Researcher: A glutamate in a loop just beyond a greasy strand marks this site on UPF0235 protein K1000chlam4_01067, from Chlamydiota.

The target is: MLRQTDQGIILSIKVIPKASQNKIVGWEEEFLKIRVAAPPDKGAANRELIRFLARELEIPQREVIILKGETSRKKEILLPTYIAQKIP

The starting minibinder is: SEEEREAARRAGPLFGLDPEEREAAIESFREEFEAEPQTEEQRAFLRDFLSLFQRASLGDESLEALVAEKEALFERSGGVLSEPQRALLERYR

Structure prediction before any mutation:
């Protein structure tokens, strides 16, 4: 699910860890599925997720904020409003 | 280490939190911060503030660098934030 708010866009994602490469897989219901090439260790996977999304969306890493689900595969990510059209 | 976590907690209320504590604190802060309509500069300020504590949790930057950035953020808040937002921010110094 992609939701507009006063603070930006909230993107609901589902992380698939232990992938061979980082990849935006596609939408499954309200979740954008993302493969992350990192062990399921929460620090490593989160760092790689942030780096990957920042690169894909062409924004600084500090603009990719995990609002909910820091230790969960299902996360809510806060992103700047101006990149809404970049989300598939 | 425990020494690093204690030093982080002394640096401010949002440093040194475990994941559940951090998520709850962020949610509470956001709720109060956006109680009234915000300017674009205030929205950007909120994102910078939230980013700071996430970066601390990732372990990629020194605590000294993060604290310096916090102090710079607090200094420029007076030209951006409303009085209620500034009062809220001061509780997290």
């Amino acid at each position: 699910m992609l939701r507009q708010t006063d603070q930006g866009i909230i993107l609901s994602i589902k992380v698939i860890p232990k992938a061979s490469q980082n990849k935006i897989v596609g939408w499954e219901e309200e979740f954008l599925k993302i493969r992350v090439a990192a062990p399921p260790d929460k620090g490593a996977a989160n760092r790689e997720l942030i780096r990957f999304l920042a690169r894909e969306l062409e924004i600084p890493q500090r603009e990719v904020i995990i609002l909910k689900g820091e230790t969960s595969r299902k996360k809510e990510i806060l992103l700047p409003t101006y990149i809404a059209q970049k989300i598939p | 280490s425990e020494e690093e976590r204690e030093a982080a907690r002394r640096a401010g209320p949002l440093f040194g939190l475990d994941p559940e504590e951090r998520e709850a604190a962020i949610e509470s802060f956001r709720e109060e911060f956006e109680a009234e309509p915000q300017t674009e500069e205030q929205r950007a300020f909120l994102r910078d503030f939230l980013s700071l504590f996430q970066r601390a949790s990732l372990g990629d930057e020194s605590l000294e660098a993060l604290v310096a950035e916090k102090e710079a953020l607090f200094e420029r808040s007076g030209g951006v934030l409303s009085e209620p937002q500034r009062a809220l921010l001061e509780r997290y110094r």

Modeller: All structures and binding outcomes here are computed predictions, not measurements. Residues are the binder's unless I assign them to the target.

Researcher: Will the target be bound less tightly after Pro19→Gly and Gln54→His?

Modeller: Yes, less tightly, by prediction. In helix 2, Pro19 rests on target Glu70 and Thr71, while glycine only grazes Glu70. In helix 3, His54 keeps glutamine's hydrogen bonds to the backbone of target Val64 and Ile66. The missing proline ring may matter, but the edits come together.

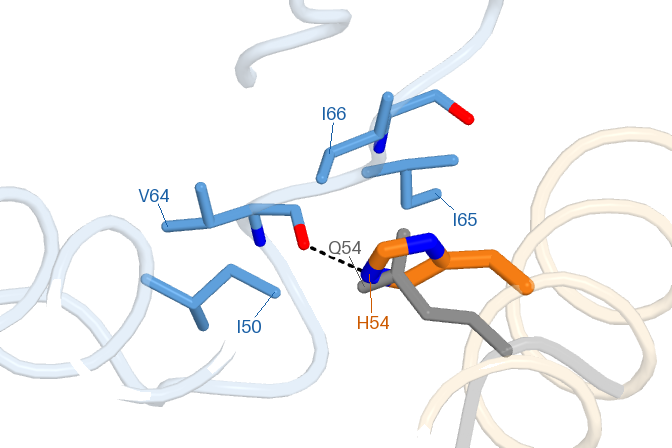
Gln54→His beside target Ile50, Val64, Ile65 and Ile66, with the old side chain gray, the new orange and the target blue. These views use one predicted model apiece and draw its polar contacts as dashes; some don't hold up in repeat predictions, and the text doesn't count them.

Researcher: What does Arg43→Glu do to complex formation?

Modeller: It is predicted to be favoured, so this becomes the incumbent. Arg43, in helix 3, lies against target Asp6 and Gln7; glutamate hardly reaches Gln7. The binder shifts: Pro19 and Arg22 leave target Glu70, while Glu23 hydrogen-bonds to target Asn46. The gain probably reflects the new pose.

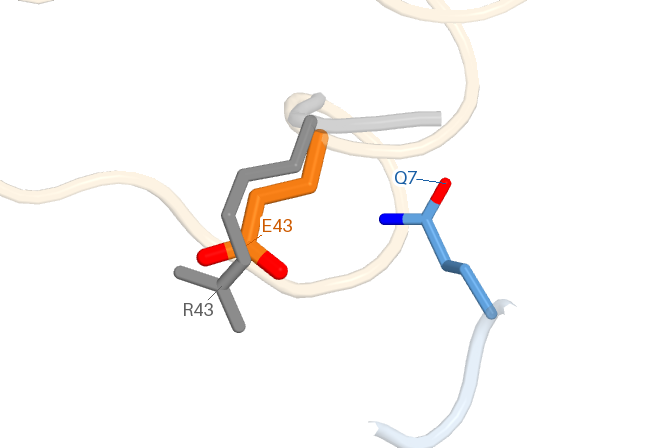
Arg43→Glu near target Gln7, with the old binder laid onto the new pose.

Researcher: Is the binder improved by Ile26→Thr, Glu34→Asp, Gln54→Met and Leu58→Trp?

Modeller: It appears not; predicted binding worsens greatly, and no reliable pose emerges. Methionine cannot replace Gln54's side-chain hydrogen bonds to target Ile66 and Glu70, and tryptophan may crowd the loop site where Leu58 meets target Arg47 and Ile50. No single edit can be blamed.

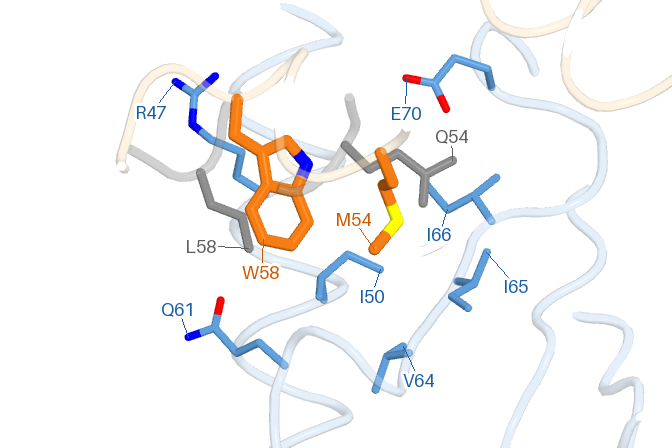
Gln54→Met and Leu58→Trp among target Arg47, Ile50, Ile66 and Glu70.

Researcher: Do Glu27→Ala and Glu40→Lys leave binding intact?

Modeller: No, they impair predicted binding. Glu27 loses its hydrogen bond to the backbone of target Glu70. Lys40 removes a like-charge pairing with target Asp6 but finds no lasting partner, and the pose shifts.

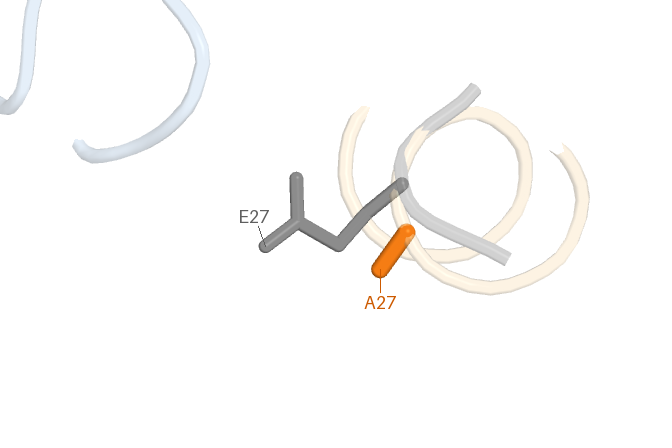
Glu27→Ala, with the old binder laid onto the new pose and no target residue close enough to draw.

Researcher: How does binding shift, if at all, with Lys70→Leu?

Modeller: It is predicted to drop sharply, with no dependable pose. Lys70, in helix 4, has no steady contact with the target, so contacts don't explain this.

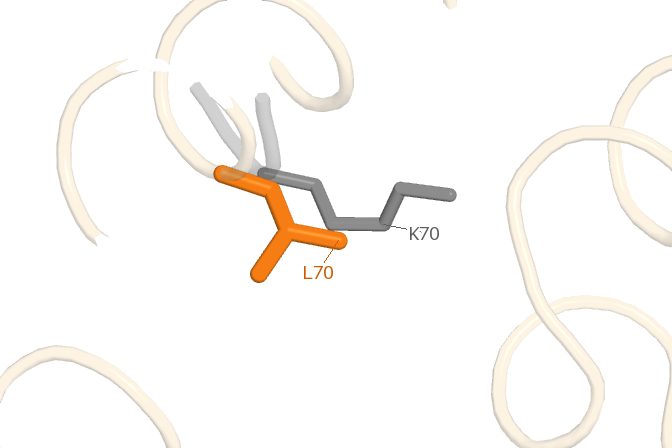
Lys70→Leu, with no target residue close enough to draw.

Researcher: Will binding loosen after Glu34→Asp, Leu50→Gln, Leu58→Phe and Asp60→Thr?

Modeller: Yes, greatly, in the prediction. Asp34 gains a hydrogen bond to target Gln7, but Phe58 and Thr60 give up their predecessors' links to target Arg51, including a salt bridge. As the pose moves, Leu50's contact with target Leu67 gives way to polar glutamine against target Ile65, plausibly a poor match.

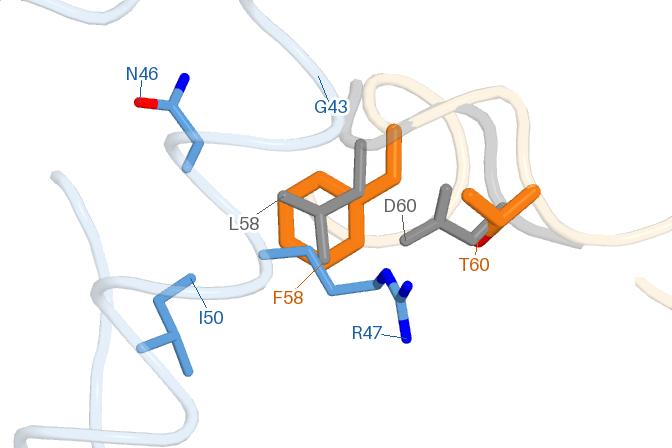
Leu58→Phe and Asp60→Thr near target Asn46, Arg47 and Ile50, with the old binder laid onto the new pose.

Researcher: How does Gly59→Pro affect complex formation?

Modeller: It is predicted to be disfavoured. Neither residue steadily touches the target, but neighbouring Leu58 and Asp60 lose their hydrogen bond and salt bridge to target Arg51. Proline's rigidity may ill suit the loop in this pose.

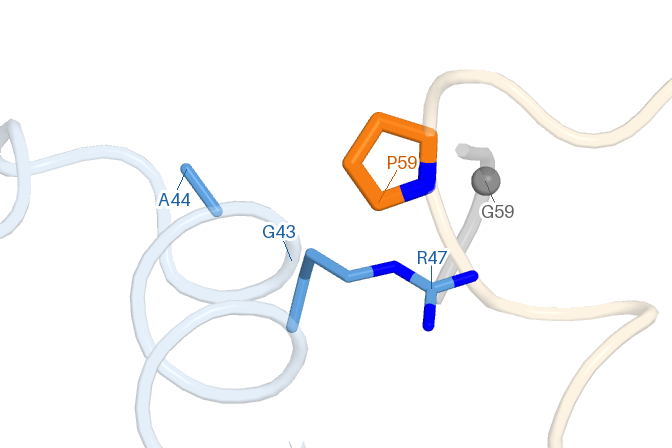
Gly59→Pro near target Gly43, Ala44 and Arg47, with the old binder laid onto the new pose.

Researcher: Do Glu43→Arg and Asp60→Glu improve the binder?

Modeller: It appears not; modelled binding worsens. Arg43 returns to target Asp6 and Gln7, and the longer acid at 60 pairs with target Arg47 instead of Arg51. The pose shifts and Glu23 loses target Asn46, perhaps undoing the earlier gain.

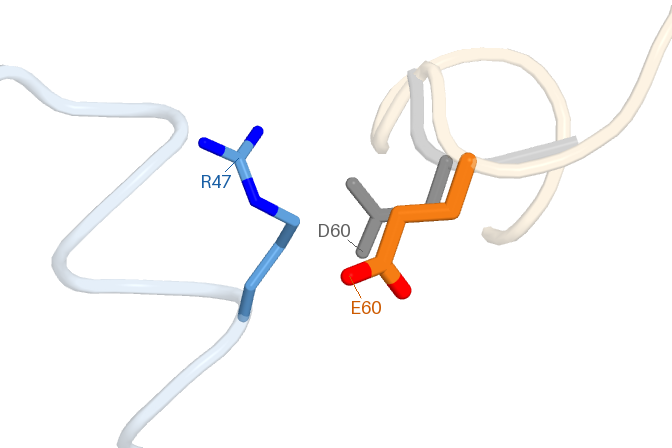
Asp60→Glu beside target Arg47, with the old binder laid onto the new pose.

Researcher: Does binding survive Glu43→Arg, Phe53→Met, Gln54→Asn and Gly59→Pro?

Modeller: Yes, and it is predicted to improve, giving a new incumbent. The pose shifts, returning Pro19 and Arg22 to target Glu70. The shorter Asn54 keeps the hydrogen bond to target Ile66's backbone and lies against target Ile65. Pro59 now meets target Gly43, while Met53 makes no steady contact. Arg43 and Pro59 each featured in a losing step, so context seems to matter.

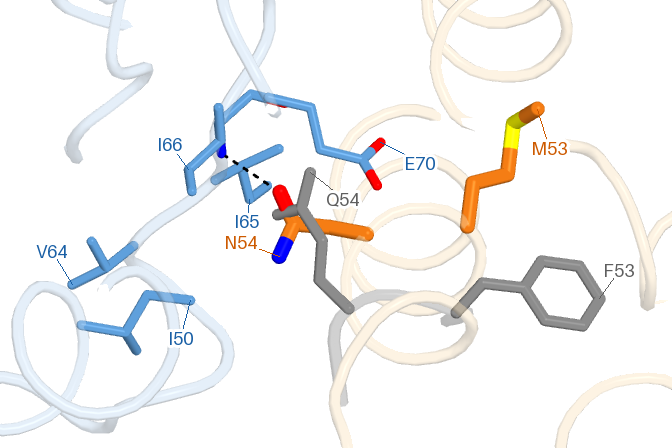
Gln54→Asn and Phe53→Met, with target Ile50, Ile65, Ile66 and Glu70.

Researcher: Which way, if any, does Leu58→Tyr move binding?

Modeller: Downward, by prediction. Leucine nestles against target Asn46, Arg47 and Ile50; tyrosine keeps only Arg47. The long, flat ring apparently fits this helical surface less well.

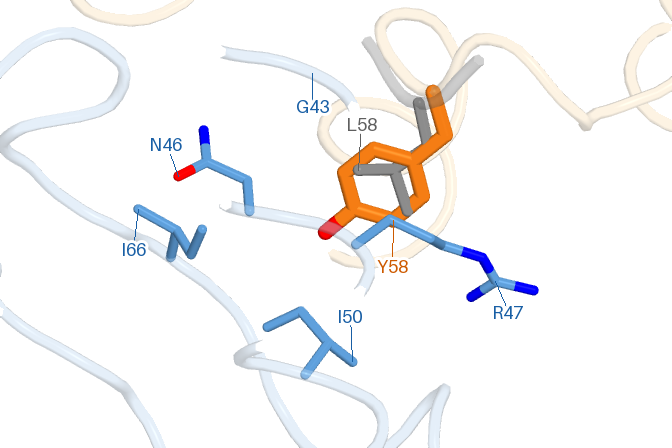
Leu58→Tyr near target Asn46, Arg47 and Ile50.

Researcher: Is the target held less tightly after Glu23→Leu and Arg47→Lys?

Modeller: Yes, the modelled hold is far weaker. Leucine cannot make Glu23's hydrogen bond to the backbone of target Gly69. Lys47, in helix 3, gains packing on target Ile65 and Leu78, but the binder shifts and Pro19 and Arg22 lose target Glu70, which may outweigh it.

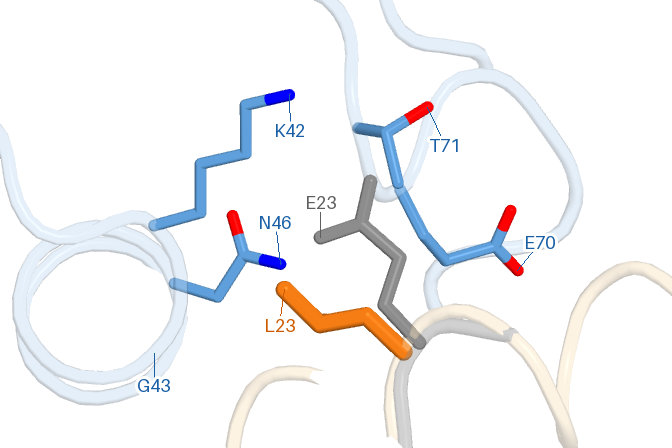
Glu23→Leu near target Lys42 and Glu70, with the old binder laid onto the new pose.

Researcher: What about complex formation with Glu23→Asn, Leu58→Tyr, Pro59→Lys and Glu69→Asp?

Modeller: It is predicted to be disfavoured. Asn23 loses the hydrogen bond to target Gly69, Tyr58 again misses target Ile50, Lys59 leaves target Gly43, and Asp69, in helix 4, drops the salt bridge to target Arg62. The shorter side chains at 23 and 69 may simply lack reach.

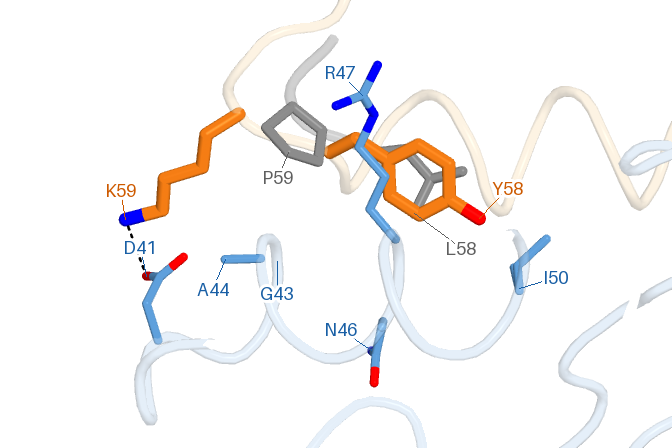
Leu58→Tyr and Pro59→Lys near target Asp41, Gly43, Asn46 and Arg47.

Researcher: Is Leu50→Ser an improvement?

Modeller: It appears not; computed binding worsens. Serine still touches target Ile65, but a small polar side chain probably covers that hydrophobic strand poorly. Arg43 also loses target Asp6 and Gln7.

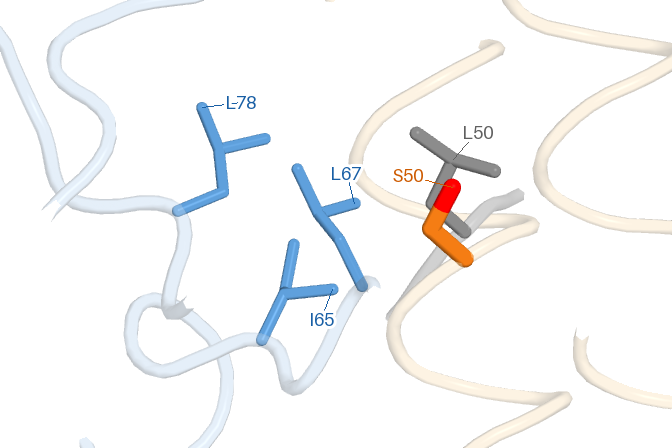
Leu50→Ser facing target Ile65, Leu67 and Leu78.

Researcher: Do Glu27→Tyr and Ser57→Gly preserve binding?

Modeller: Yes, and they improve it in the model, so both enter the incumbent. Glu27 only brushes target Lys68 and tyrosine has no steady contact; position 57 skims target Glu70 either way. The gain may be indirect: Glu23 adds a hydrogen bond to target Glu70's backbone, and Arg47 settles against target Gln7.

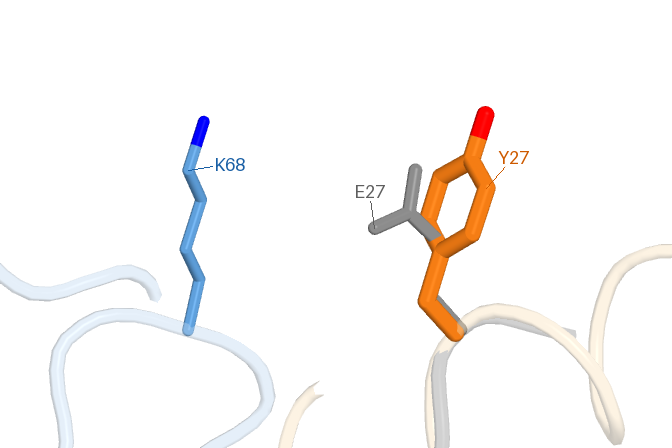
Glu27→Tyr near target Lys68.

Researcher: Does binding shift with Ile26→Phe and Glu34→Tyr?

Modeller: It is predicted to shift downward. In helix 2, Phe26 reaches target Ile65 as well as Leu67, but Tyr34 trades a hydrogen bond to target Gln7 for packing. Gln38 also loses its bond to that glutamine, and Glu23 its bond to target Glu70. Extra bulk seemingly fails to repay those losses.

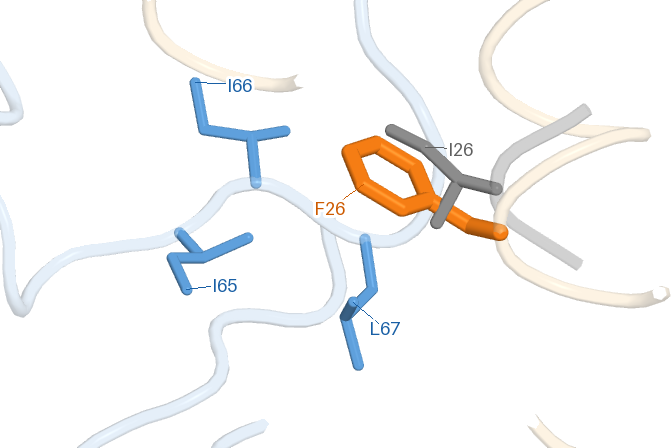
Ile26→Phe against target Ile65, Ile66 and Leu67.

Researcher: Will the target be bound less tightly after Ser51→Gln?

Modeller: No, about equally tightly by prediction, and the incumbent stays. Ser51, in helix 3, hydrogen-bonds to target Arg62's backbone; glutamine packs against that arginine instead, perhaps an even trade. Both touch target Ile65.

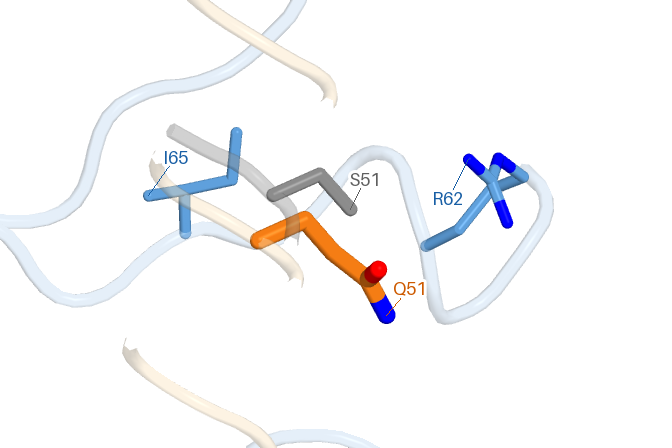
Ser51→Gln beside target Arg62 and Ile65.

Researcher: Which design is best overall?

Modeller: The one carrying Glu27→Tyr, Phe53→Met, Gln54→Asn, Ser57→Gly and Gly59→Pro, with Arg43 restored. It is predicted to bind far better than the start, with a confidently modelled interface.

Its sequence is: SEEEREAARRAGPLFGLDPEEREAAIYSFREEFEAEPQTEEQRAFLRDFLSLMNRAGLPDESLEALVAEKEALFERSGGVLSEPQRALLERYR

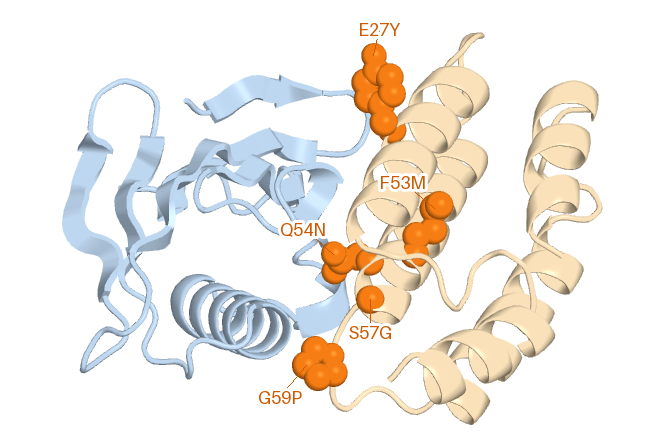
The whole final complex, with the target pale blue, the binder pale orange and side chains that differ from the start as orange spheres.

Researcher: What does this target want from a binder?

Modeller: The predictions favour aliphatic side chains on its hydrophobic patches: Leu50 on target Ile65, Ile26 on target Leu67, and Leu58 on target Ile50. They favour polar groups that reach its backbone, with Asn54 bonding to target Ile66 and Glu23 to target Gly69 and Glu70.

Around that core, the best model has Pro19 and Arg22 holding target Glu70, Glu34 and Gln38 bonding to target Gln7, and acids opposite the target's arginines: Asp48 and Glu69 at Arg62, Glu61 at Arg47. Most of these are never tested singly.

The predictions argue against aromatic rings at 58, small or polar residues at 50, and leucine at 70 and, less certainly, against replacing Glu23. Positions 43 and 59 seem to depend on the pose, so their side chains are best judged alongside the rest of the interface.